# Shaping a nanobody against the methyltransferase RsmD

A lone aspartate, the only acidic residue at this site, sits beside a tyrosine at the end of a loop of mostly small side chains. That loop, a neighboring strand surface and parts of nearby helices formed our site on RsmD, a 16S rRNA (guanine(966)-N(2))-methyltransferase from a marine metagenome.

The target sequence: MGAIGQDLIGAHVLDLFAGSGALGLEALSRGASSVVFVERSRRALATLRANVQLLDAESRVTVIANDATSFAKSLTSGAYDLALADPPYGRGLASYLIEIFRKSEFASQLWVEHPRTDLMPEFPGLRQRKYGHTVISIVEANP

The starting nanobody, 113 residues long: QVQLVESGGGLVQPGRSLRLSCAASGYTISNAVMAWYRQAPGKQRELVASIRSDGRTRYADSVKGRFTISRDNGKNTVYLQMNSLKPEDTAVYYCNVEGDLYWGQGTQVTVSS

Predicted structure:
Amino acid sequence: MGAIGQDLIGAHVLDLFAGSGALGLEALSRGASSVVFVERSRRALATLRANVQLLDAESRVTVIANDATSFAKSLTSGAYDLALADPPYGRGLASYLIEIFRKSEFASQLWVEHPRTDLMPEFPGLRQRKYGHTVISIVEANP
Amino acid sequence: QVQLVESGGGLVQPGRSLRLSCAASGYTISNAVMAWYRQAPGKQRELVASIRSDGRTRYADSVKGRFTISRDNGKNTVYLQMNSLKPEDTAVYYCNVEGDLYWGQGTQVTVSS
Repeated sequence: MGAIGQDLIGAHVLDLFAGSGALGLEALSRGASSVVFVERSRRALATLRANVQLLDAESRVTVIANDATSFAKSLTSGAYDLALADPPYGRGLASYLIEIFRKSEFASQLWVEHPRTDLMPEFPGLRQRKYGHTVISIVEANP
Repeated sequence: QVQLVESGGGLVQPGRSLRLSCAASGYTISNAVMAWYRQAPGKQRELVASIRSDGRTRYADSVKGRFTISRDNGKNTVYLQMNSLKPEDTAVYYCNVEGDLYWGQGTQVTVSS
């Protein structure tokens, strides 16, 4: 989580595959003005909503019960400043989300956490930060 | 319960204007990305315009310069000003919140001589 920069002030953030909300809630702590969380699991949604309430963040948060890749395909270009994703391992979801992003560019940047073993597309706009067995893939939208 | 109610559609002659409204209830739009989509008979639904919570907008190429999306968070309402209407703009227009989160029932716009 230390990979998110300090300057998220005023950002509209999307947390795909939100889980407990760790990524999106960290973005709020770093100055994001709002976060939209997408999570499908009933158990994870309950945890996420509890964490939002505990941090008194309800007015800056939207929680969407939906499949993250299906939801991402519905988004318009430029909808968010930053999209964050920590998809479950072993299903090719990180690379699939990146391909969705390359078509629609629904945020200014997409940050996807995945294991080193994932097969990722190669293209000039893909940057990576490696942290042990975990990689954060970063894709920027064209201006 | 969330409702998005579109209004302002109708039959108009080419070159005329219409203003669509979308009033939201049960959901506060102030932090949401709002959009208008349209669907003509036999065609896929397409994005017309979107507006972020910070006011930034995007438009389909086919409507740039003619249509303007705007929002009034105090009235919980989104608008679409449609100028210089063409027969090709004939469609059902749908109000949308945050991608697939919420959709309105739609309002018919018909541009015909």

Every structure, and every verdict on whether binding rose, fell or held steady, came from computation rather than measurement. Numbering runs sequentially along each chain, without an antibody scheme.

At the outset, the binder's Arg52 and Arg56 formed salt bridges with that aspartate, the target's Asp81, while CDR1 and CDR3 met the strands and the loop. All mutations were in the binder, and each step started from the baseline, the best design up to then.

## 1. Glu98Ile

We began in CDR3, where Glu98 hydrogen-bonded to the target's Tyr80. Isoleucine was predicted to weaken binding sharply. The variant had no reliable pose, perhaps because a hydrocarbon side chain cannot replace a polar bond.

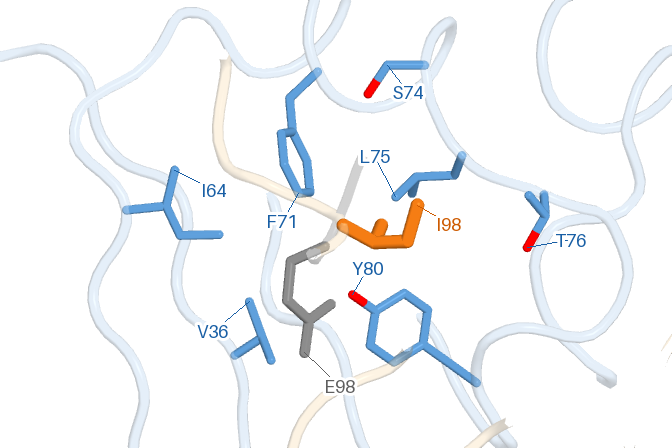
Glu98Ile overlaid on the earlier pose near Thr76 and Tyr80, with the old side chain gray, the new one orange and target residues blue. These views use one predicted model apiece and draw its polar contacts as dashes; the text follows the consensus of the predictions, so the two can differ.

## 2. Ala32Leu

Ala32, in CDR1, had no consistent contact with the target. With leucine, predicted binding was improved, and this became the baseline.

Leu32 lay against the target's Val36, Thr62 and Ile64, probably covering a largely nonpolar strand surface beyond alanine's reach. The pose also shifted. The binder gained hydrogen bonds from Asn31 to Thr62 and from Ser53 to His12, and Val33 reached Tyr80. Glu98 let go of Tyr80 and now engaged Thr76, while Asp100 left Ser74.

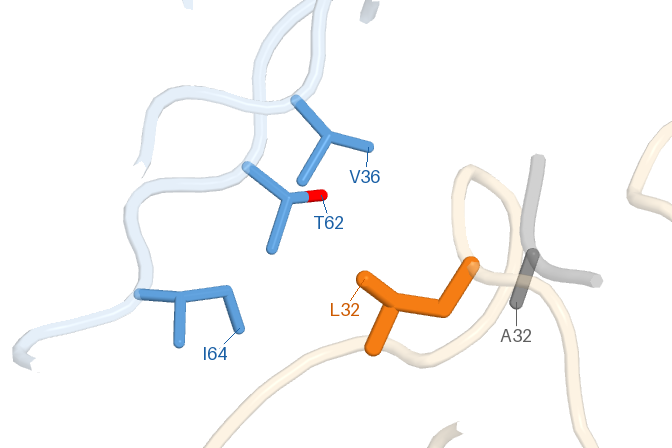
Ala32Leu with the target's Val36, Thr62 and Ile64.

## 3. Asp100Ser

Asp100, in CDR3, now only grazed the target's Asn66 and Phe71. Serine left predicted binding essentially unchanged, so the baseline stayed. It merely brushed Phe71, suggesting that the charge here contributed little.

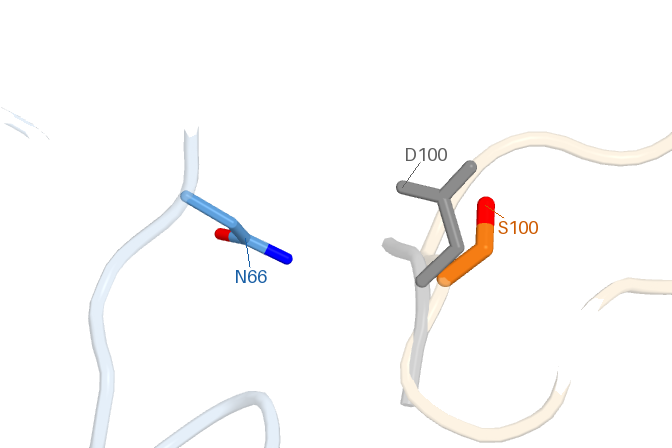
Asp100Ser beside the target's Asn66.

## 4. Thr28Asp + Val33Ile + Asp100Asn

In CDR1, Thr28 skimmed the target's Thr62 and Val33 rested on Ala79 and Tyr80; Asp100 was still peripheral. The combination was computed to be strongly unfavorable.

Asp28 found no steady partner, Ile33 kept Ala79 but lost Tyr80, and Asn100 met Ser74. CDR3 picked up other contacts, but Glu98 lost its hold on Thr76. That loss may have mattered, though no single mutation could be blamed.

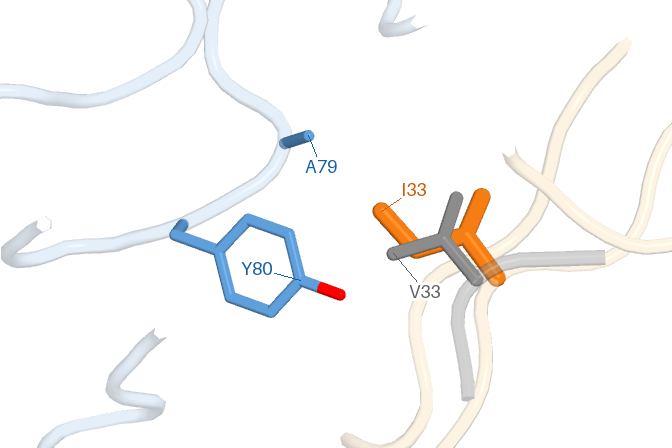
Val33Ile with the target's Ala79 and Tyr80.

## 5. Leu32Phe + Glu98Asp + Asp100Gln

Leu32 covered the strand patch, Glu98 hydrogen-bonded to both the backbone and side chain of the target's Thr76, and Asp100 made only glancing contact. Predicted binding was greatly reduced, and no dependable pose emerged. A bulky ring at 32 or a shorter acid at 98 could each have been responsible.

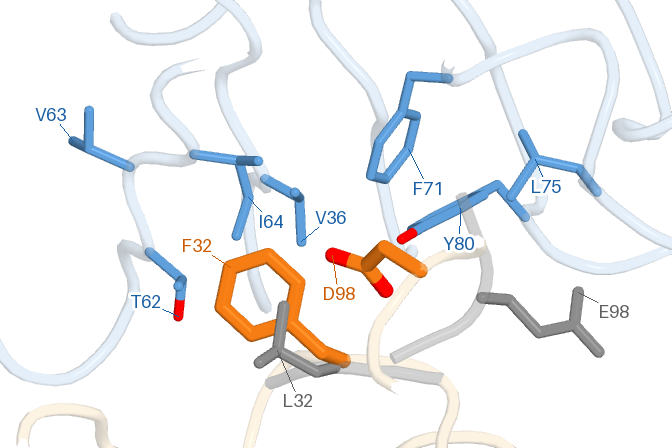
Glu98Asp and Leu32Phe superimposed on the earlier pose, near the target's Val36, Ile64, Phe71 and Tyr80.

## 6. Glu98Tyr

Here only Glu98, the partner of the target's Thr76, changed. Tyrosine was predicted to weaken binding severely, leaving the placement uncertain. Its hydroxyl can hydrogen-bond, but a rigid ring probably could not reproduce the carboxylate's geometry.

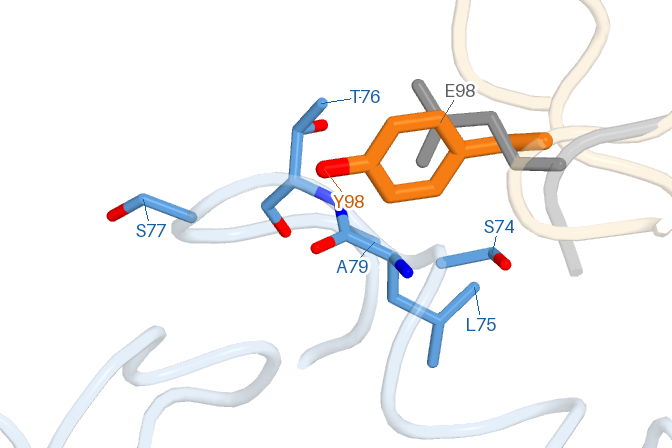
Glu98Tyr laid over the earlier pose, beside the target's Leu75, Thr76 and Ser77.

## 7. Val33Leu + Arg52Gly + Asp100Ser

Arg52, in CDR2, bonded to the target's Gly78 backbone, lay on Ala79 and paired with Asp81. Val33 touched Ala79 and Tyr80, and Asp100 very little. Together, these mutations were computed to be highly unfavorable, with no trustworthy pose.

Ser100 alone had been neutral, so suspicion fell on the other two. Glycine can do none of arginine's side-chain work, although Leu33 may also have fitted poorly.

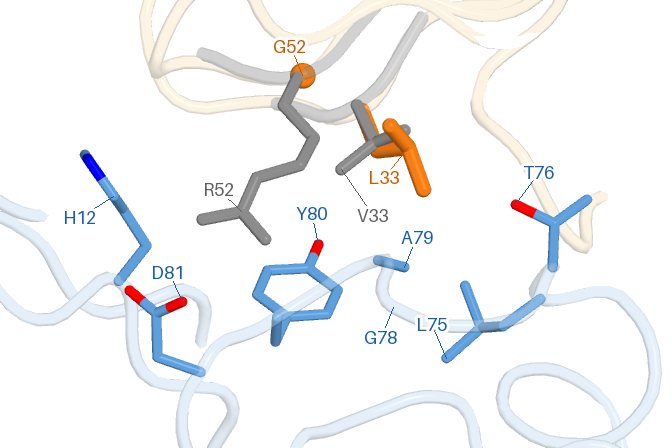
Arg52Gly and Val33Leu overlaid on the earlier pose, by the target's Gly78, Ala79, Tyr80 and Asp81.

## 8. Arg58Lys

Arg58, in CDR2, leaned on the target's Ser77 and hydrogen-bonded to its backbone. Lysine was predicted to strengthen binding, and we carried it forward.

Lys58 kept the backbone bond and also bonded to the serine side chain. With charge conserved, the likely advantage was a compact amino group that suited this small polar residue better than a broad guanidinium.

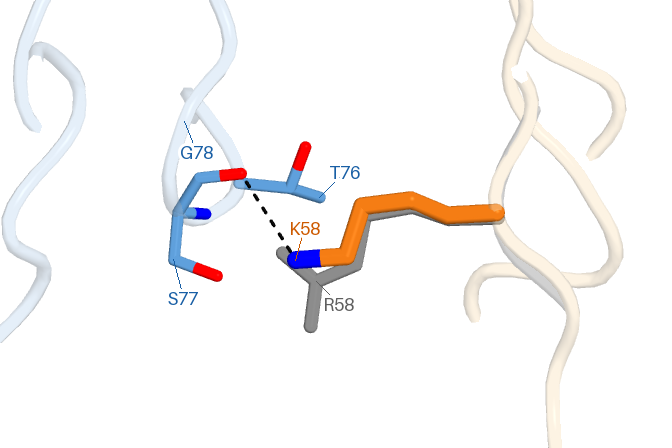
Arg58Lys with the target's Thr76, Ser77 and Gly78.

## 9. Glu98Gly

Glu98 still held the target's Thr76. With glycine, predicted binding was drastically reduced and the pose was unresolved. Since glycine adds no bulk, crowding could not explain every loss at this position; glutamate itself seemed to supply something.

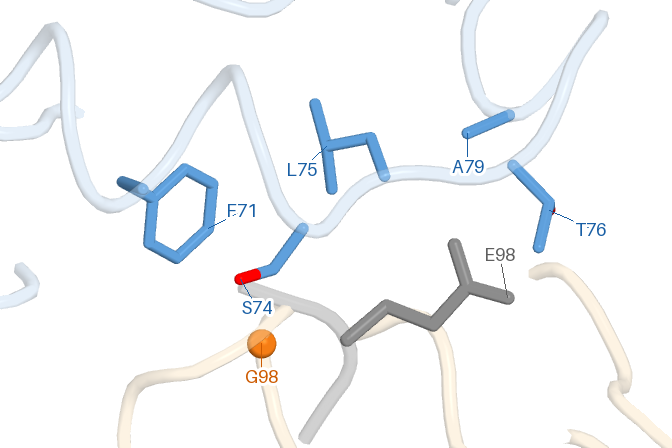
Glu98Gly placed on the earlier pose, near the target's Ser74, Leu75 and Thr76.

## 10. Asp100Thr

Asp100 remained at the fringe of the target's Asn66 and Phe71. Threonine was computed to be roughly neutral and was not adopted at this step.

Thr100 settled against Phe71. The binder's Tyr27 reached Thr62 and Arg52 reached Tyr80, while Asn31 lost Arg60. These rearrangements brought no clear net gain.

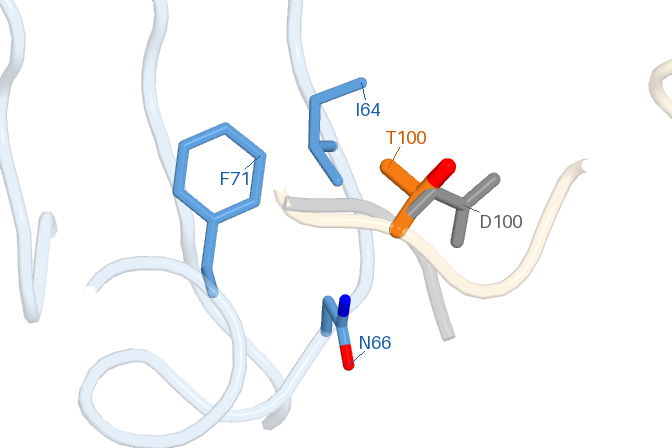
Asp100Thr with the target's Ile64, Asn66 and Phe71.

## 11. Asn31Gly

Asn31, in CDR1, touched the target's Ser34 and Arg60 and hydrogen-bonded to Thr62 and the Ser59 backbone. Glycine was computed to be very unfavorable. It only skimmed Ser34, Val36 and Thr62, so the amide had probably been fastening CDR1 to this polar edge.

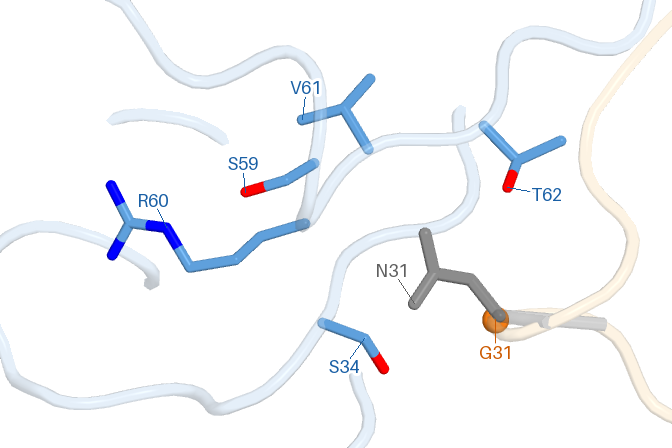
Asn31Gly with the target's Ser34, Ser59, Arg60 and Thr62.

## 12. Asp54Lys

Asp54, in CDR2, rested against the target's His12. Predicted binding was much reduced with lysine, and no credible pose was found.

With the target's Asp81 nearby, a positive charge might have looked attractive. The contacts did not explain the result, though lysine may have disturbed the binder's neighboring Arg52 and Arg56.

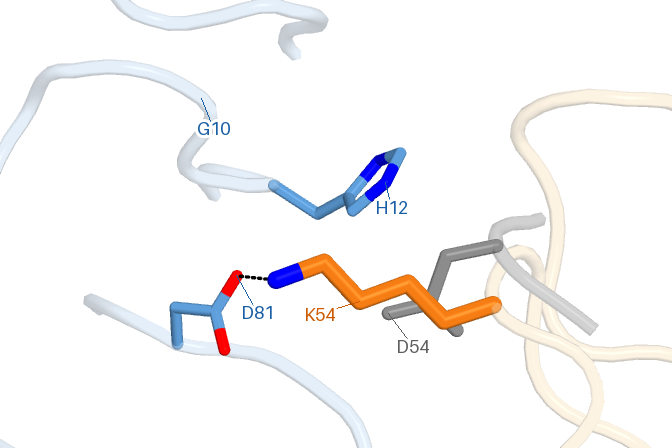
Asp54Lys with the target's Gly10, His12 and Asp81.

## 13. Tyr27Phe + Asp100Thr + Leu101Asp

Tyr27, in CDR1, had no stable contact, Asp100 grazed the target's Asn66 and Phe71, and Leu101, in CDR3, lay on Asn66 and Ser70. The trio was computed to be favorable and became the baseline.

Thr100 met Phe71, Arg52 gained Tyr80 and Asn31 lost Arg60, all as in the neutral step 10. Neither Phe27 nor Asp101 touched the target steadily. The gain therefore seemed to need at least one of those two, for reasons the contacts did not reveal.

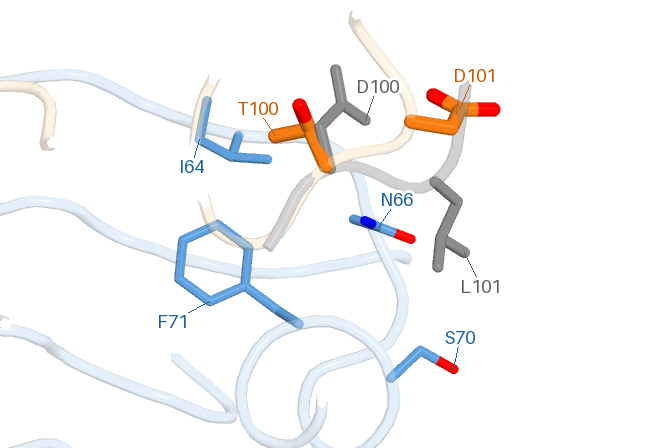
Asp100Thr and Leu101Asp with the target's Ile64, Asn66, Ser70 and Phe71.

## 14. Gly99Leu

Gly99, in CDR3, lightly touched the target's Asn66, Ser70, Phe71, Ser74 and Leu75. Leucine was predicted to weaken binding greatly, and the variant could not be placed reliably. Glycine probably allowed a close approach, or a backbone turn, that a side chain obstructed.

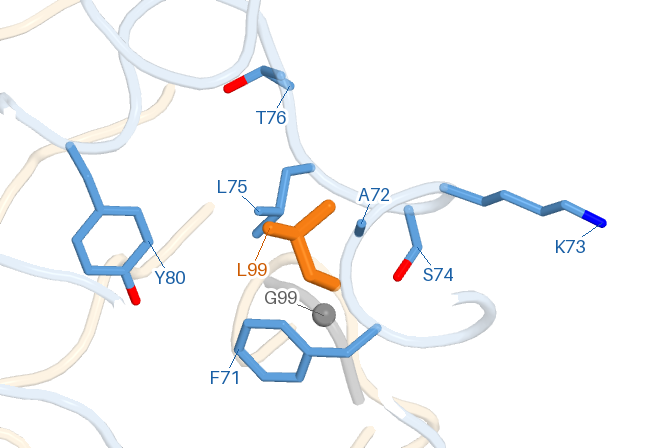
Gly99Leu superimposed on the earlier pose, near the target's Phe71, Ser74 and Leu75.

## 15. Thr28Ser + Asn31Pro + Glu98Gln

Thr28 had no regular partner, Asn31 bonded to the target's Ser59 and Thr62, and Glu98 to Thr76. Predicted binding was steeply reduced.

Yet Gln98 kept the Thr76 bonds and added Leu75, and the Ser28 backbone bonded to Thr62. Pro31 lay on Val36, Val61 and Thr62 without asparagine's hydrogen bonds. That loss echoed step 11, but the missing charge at 98 could also have contributed.

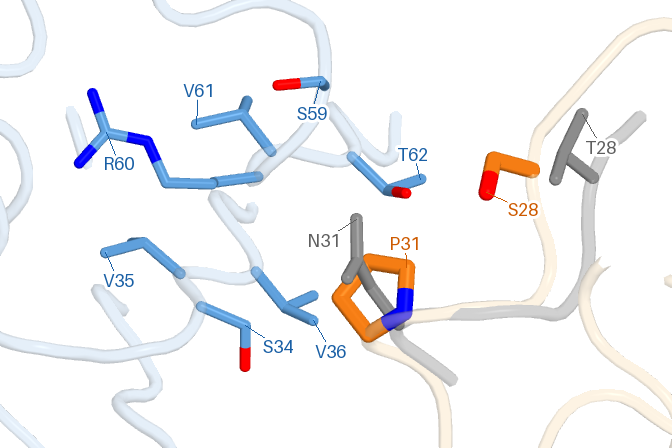
Asn31Pro and Thr28Ser with the target's Val36, Ser59, Val61 and Thr62.

## 16. Leu32Phe

Leu32 now sat on the target's Val36 and Thr62. Phenylalanine, this time alone, was computed to be strongly unfavorable and gave no settled pose. Both side chains are hydrophobic, so the patch apparently selected for size and shape as well.

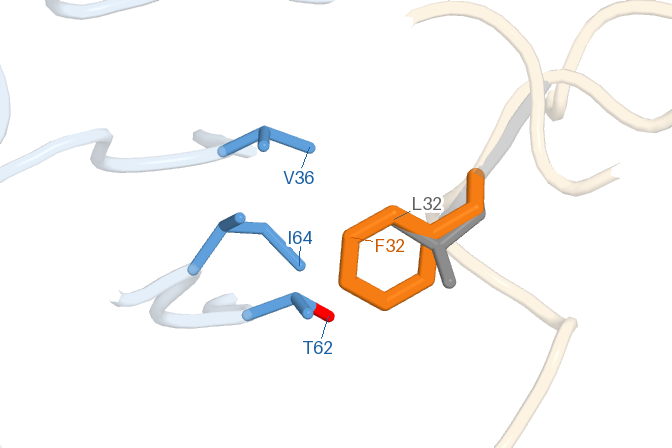
Leu32Phe laid over the earlier pose, with the target's Val36, Thr62 and Ile64.

## 17. Leu32Ser + Arg56Met + Gly99Glu

Leu32 covered the strand patch, Arg56 in CDR2 paired with the target's Asp81, and Gly99 lay close to Phe71 and its neighbors. These mutations were predicted to weaken binding profoundly, with no convincing pose. Lost hydrophobic packing, a missing salt bridge and crowding at 99 were all plausible, inseparable causes.

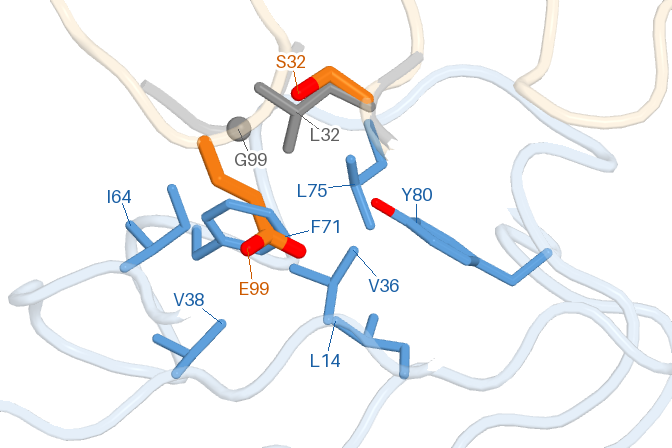
Gly99Glu and Leu32Ser overlaid on the earlier pose, near the target's Val36, Ile64, Phe71 and Leu75.

## 18. Leu32Ala + Arg56Lys + Glu98Ile

These residues held the target's strand patch, Asp81 and Thr76, respectively. Predicted binding was again greatly reduced.

Ala32 and Lys56 had no lasting contacts, and Ile98 touched Leu75 instead of Thr76. Asn31 lost its bond to Thr62, and fresh packing elsewhere did not compensate. Blame could not be apportioned, but retaining a positive charge at 56 had not retained the salt bridge.

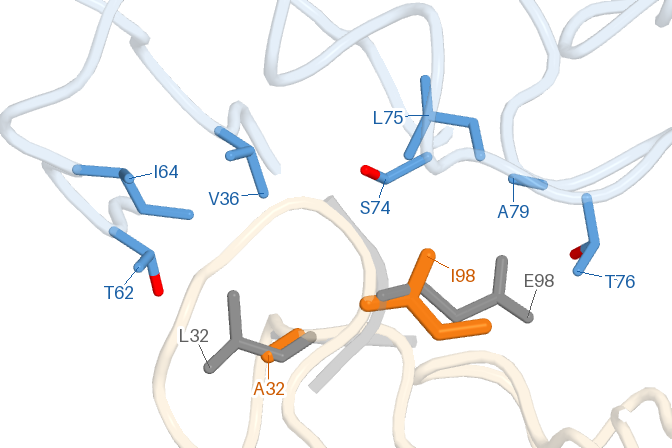
Glu98Ile and Leu32Ala with the target's Val36, Thr62, Leu75 and Thr76.

## What this target wants

The best design came from step 13 and carried Tyr27Phe + Ala32Leu + Arg58Lys + Asp100Thr + Leu101Asp. Its predicted binding was greatly improved over the start, and its interface was modelled with confidence.

The final sequence: QVQLVESGGGLVQPGRSLRLSCAASGFTISNLVMAWYRQAPGKQRELVASIRSDGRTKYADSVKGRFTISRDNGKNTVYLQMNSLKPEDTAVYYCNVEGTDYWGQGTQVTVSS

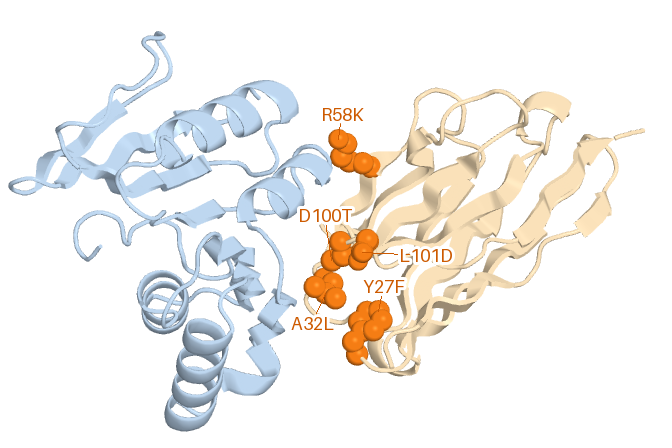
The whole final complex, with the target pale blue, the binder pale orange and side chains differing from the start as orange spheres.

On the strand surface, the predictions favored leucine at binder position 32, over the target's Val36 and Thr62; alanine appeared too small and phenylalanine too bulky. Beside it, they favored Asn31, bonding to Ser59 and Thr62.

Along the target's loop, they favored Glu98 at Thr76 and Lys58 at Ser77. They also supported keeping Val33 on Ala79 and Tyr80, and Arg52 and Arg56 at Asp81, although those three were only changed in combinations. Binder position 100 was permissive, accepting aspartate, serine or threonine.

The predictions argued against replacing Glu98, stripping the amide from 31, adding bulk at Gly99 or putting lysine in place of Asp54. Overall, they favored one well-sized hydrophobic side chain on the strands, supported by precisely placed polar contacts.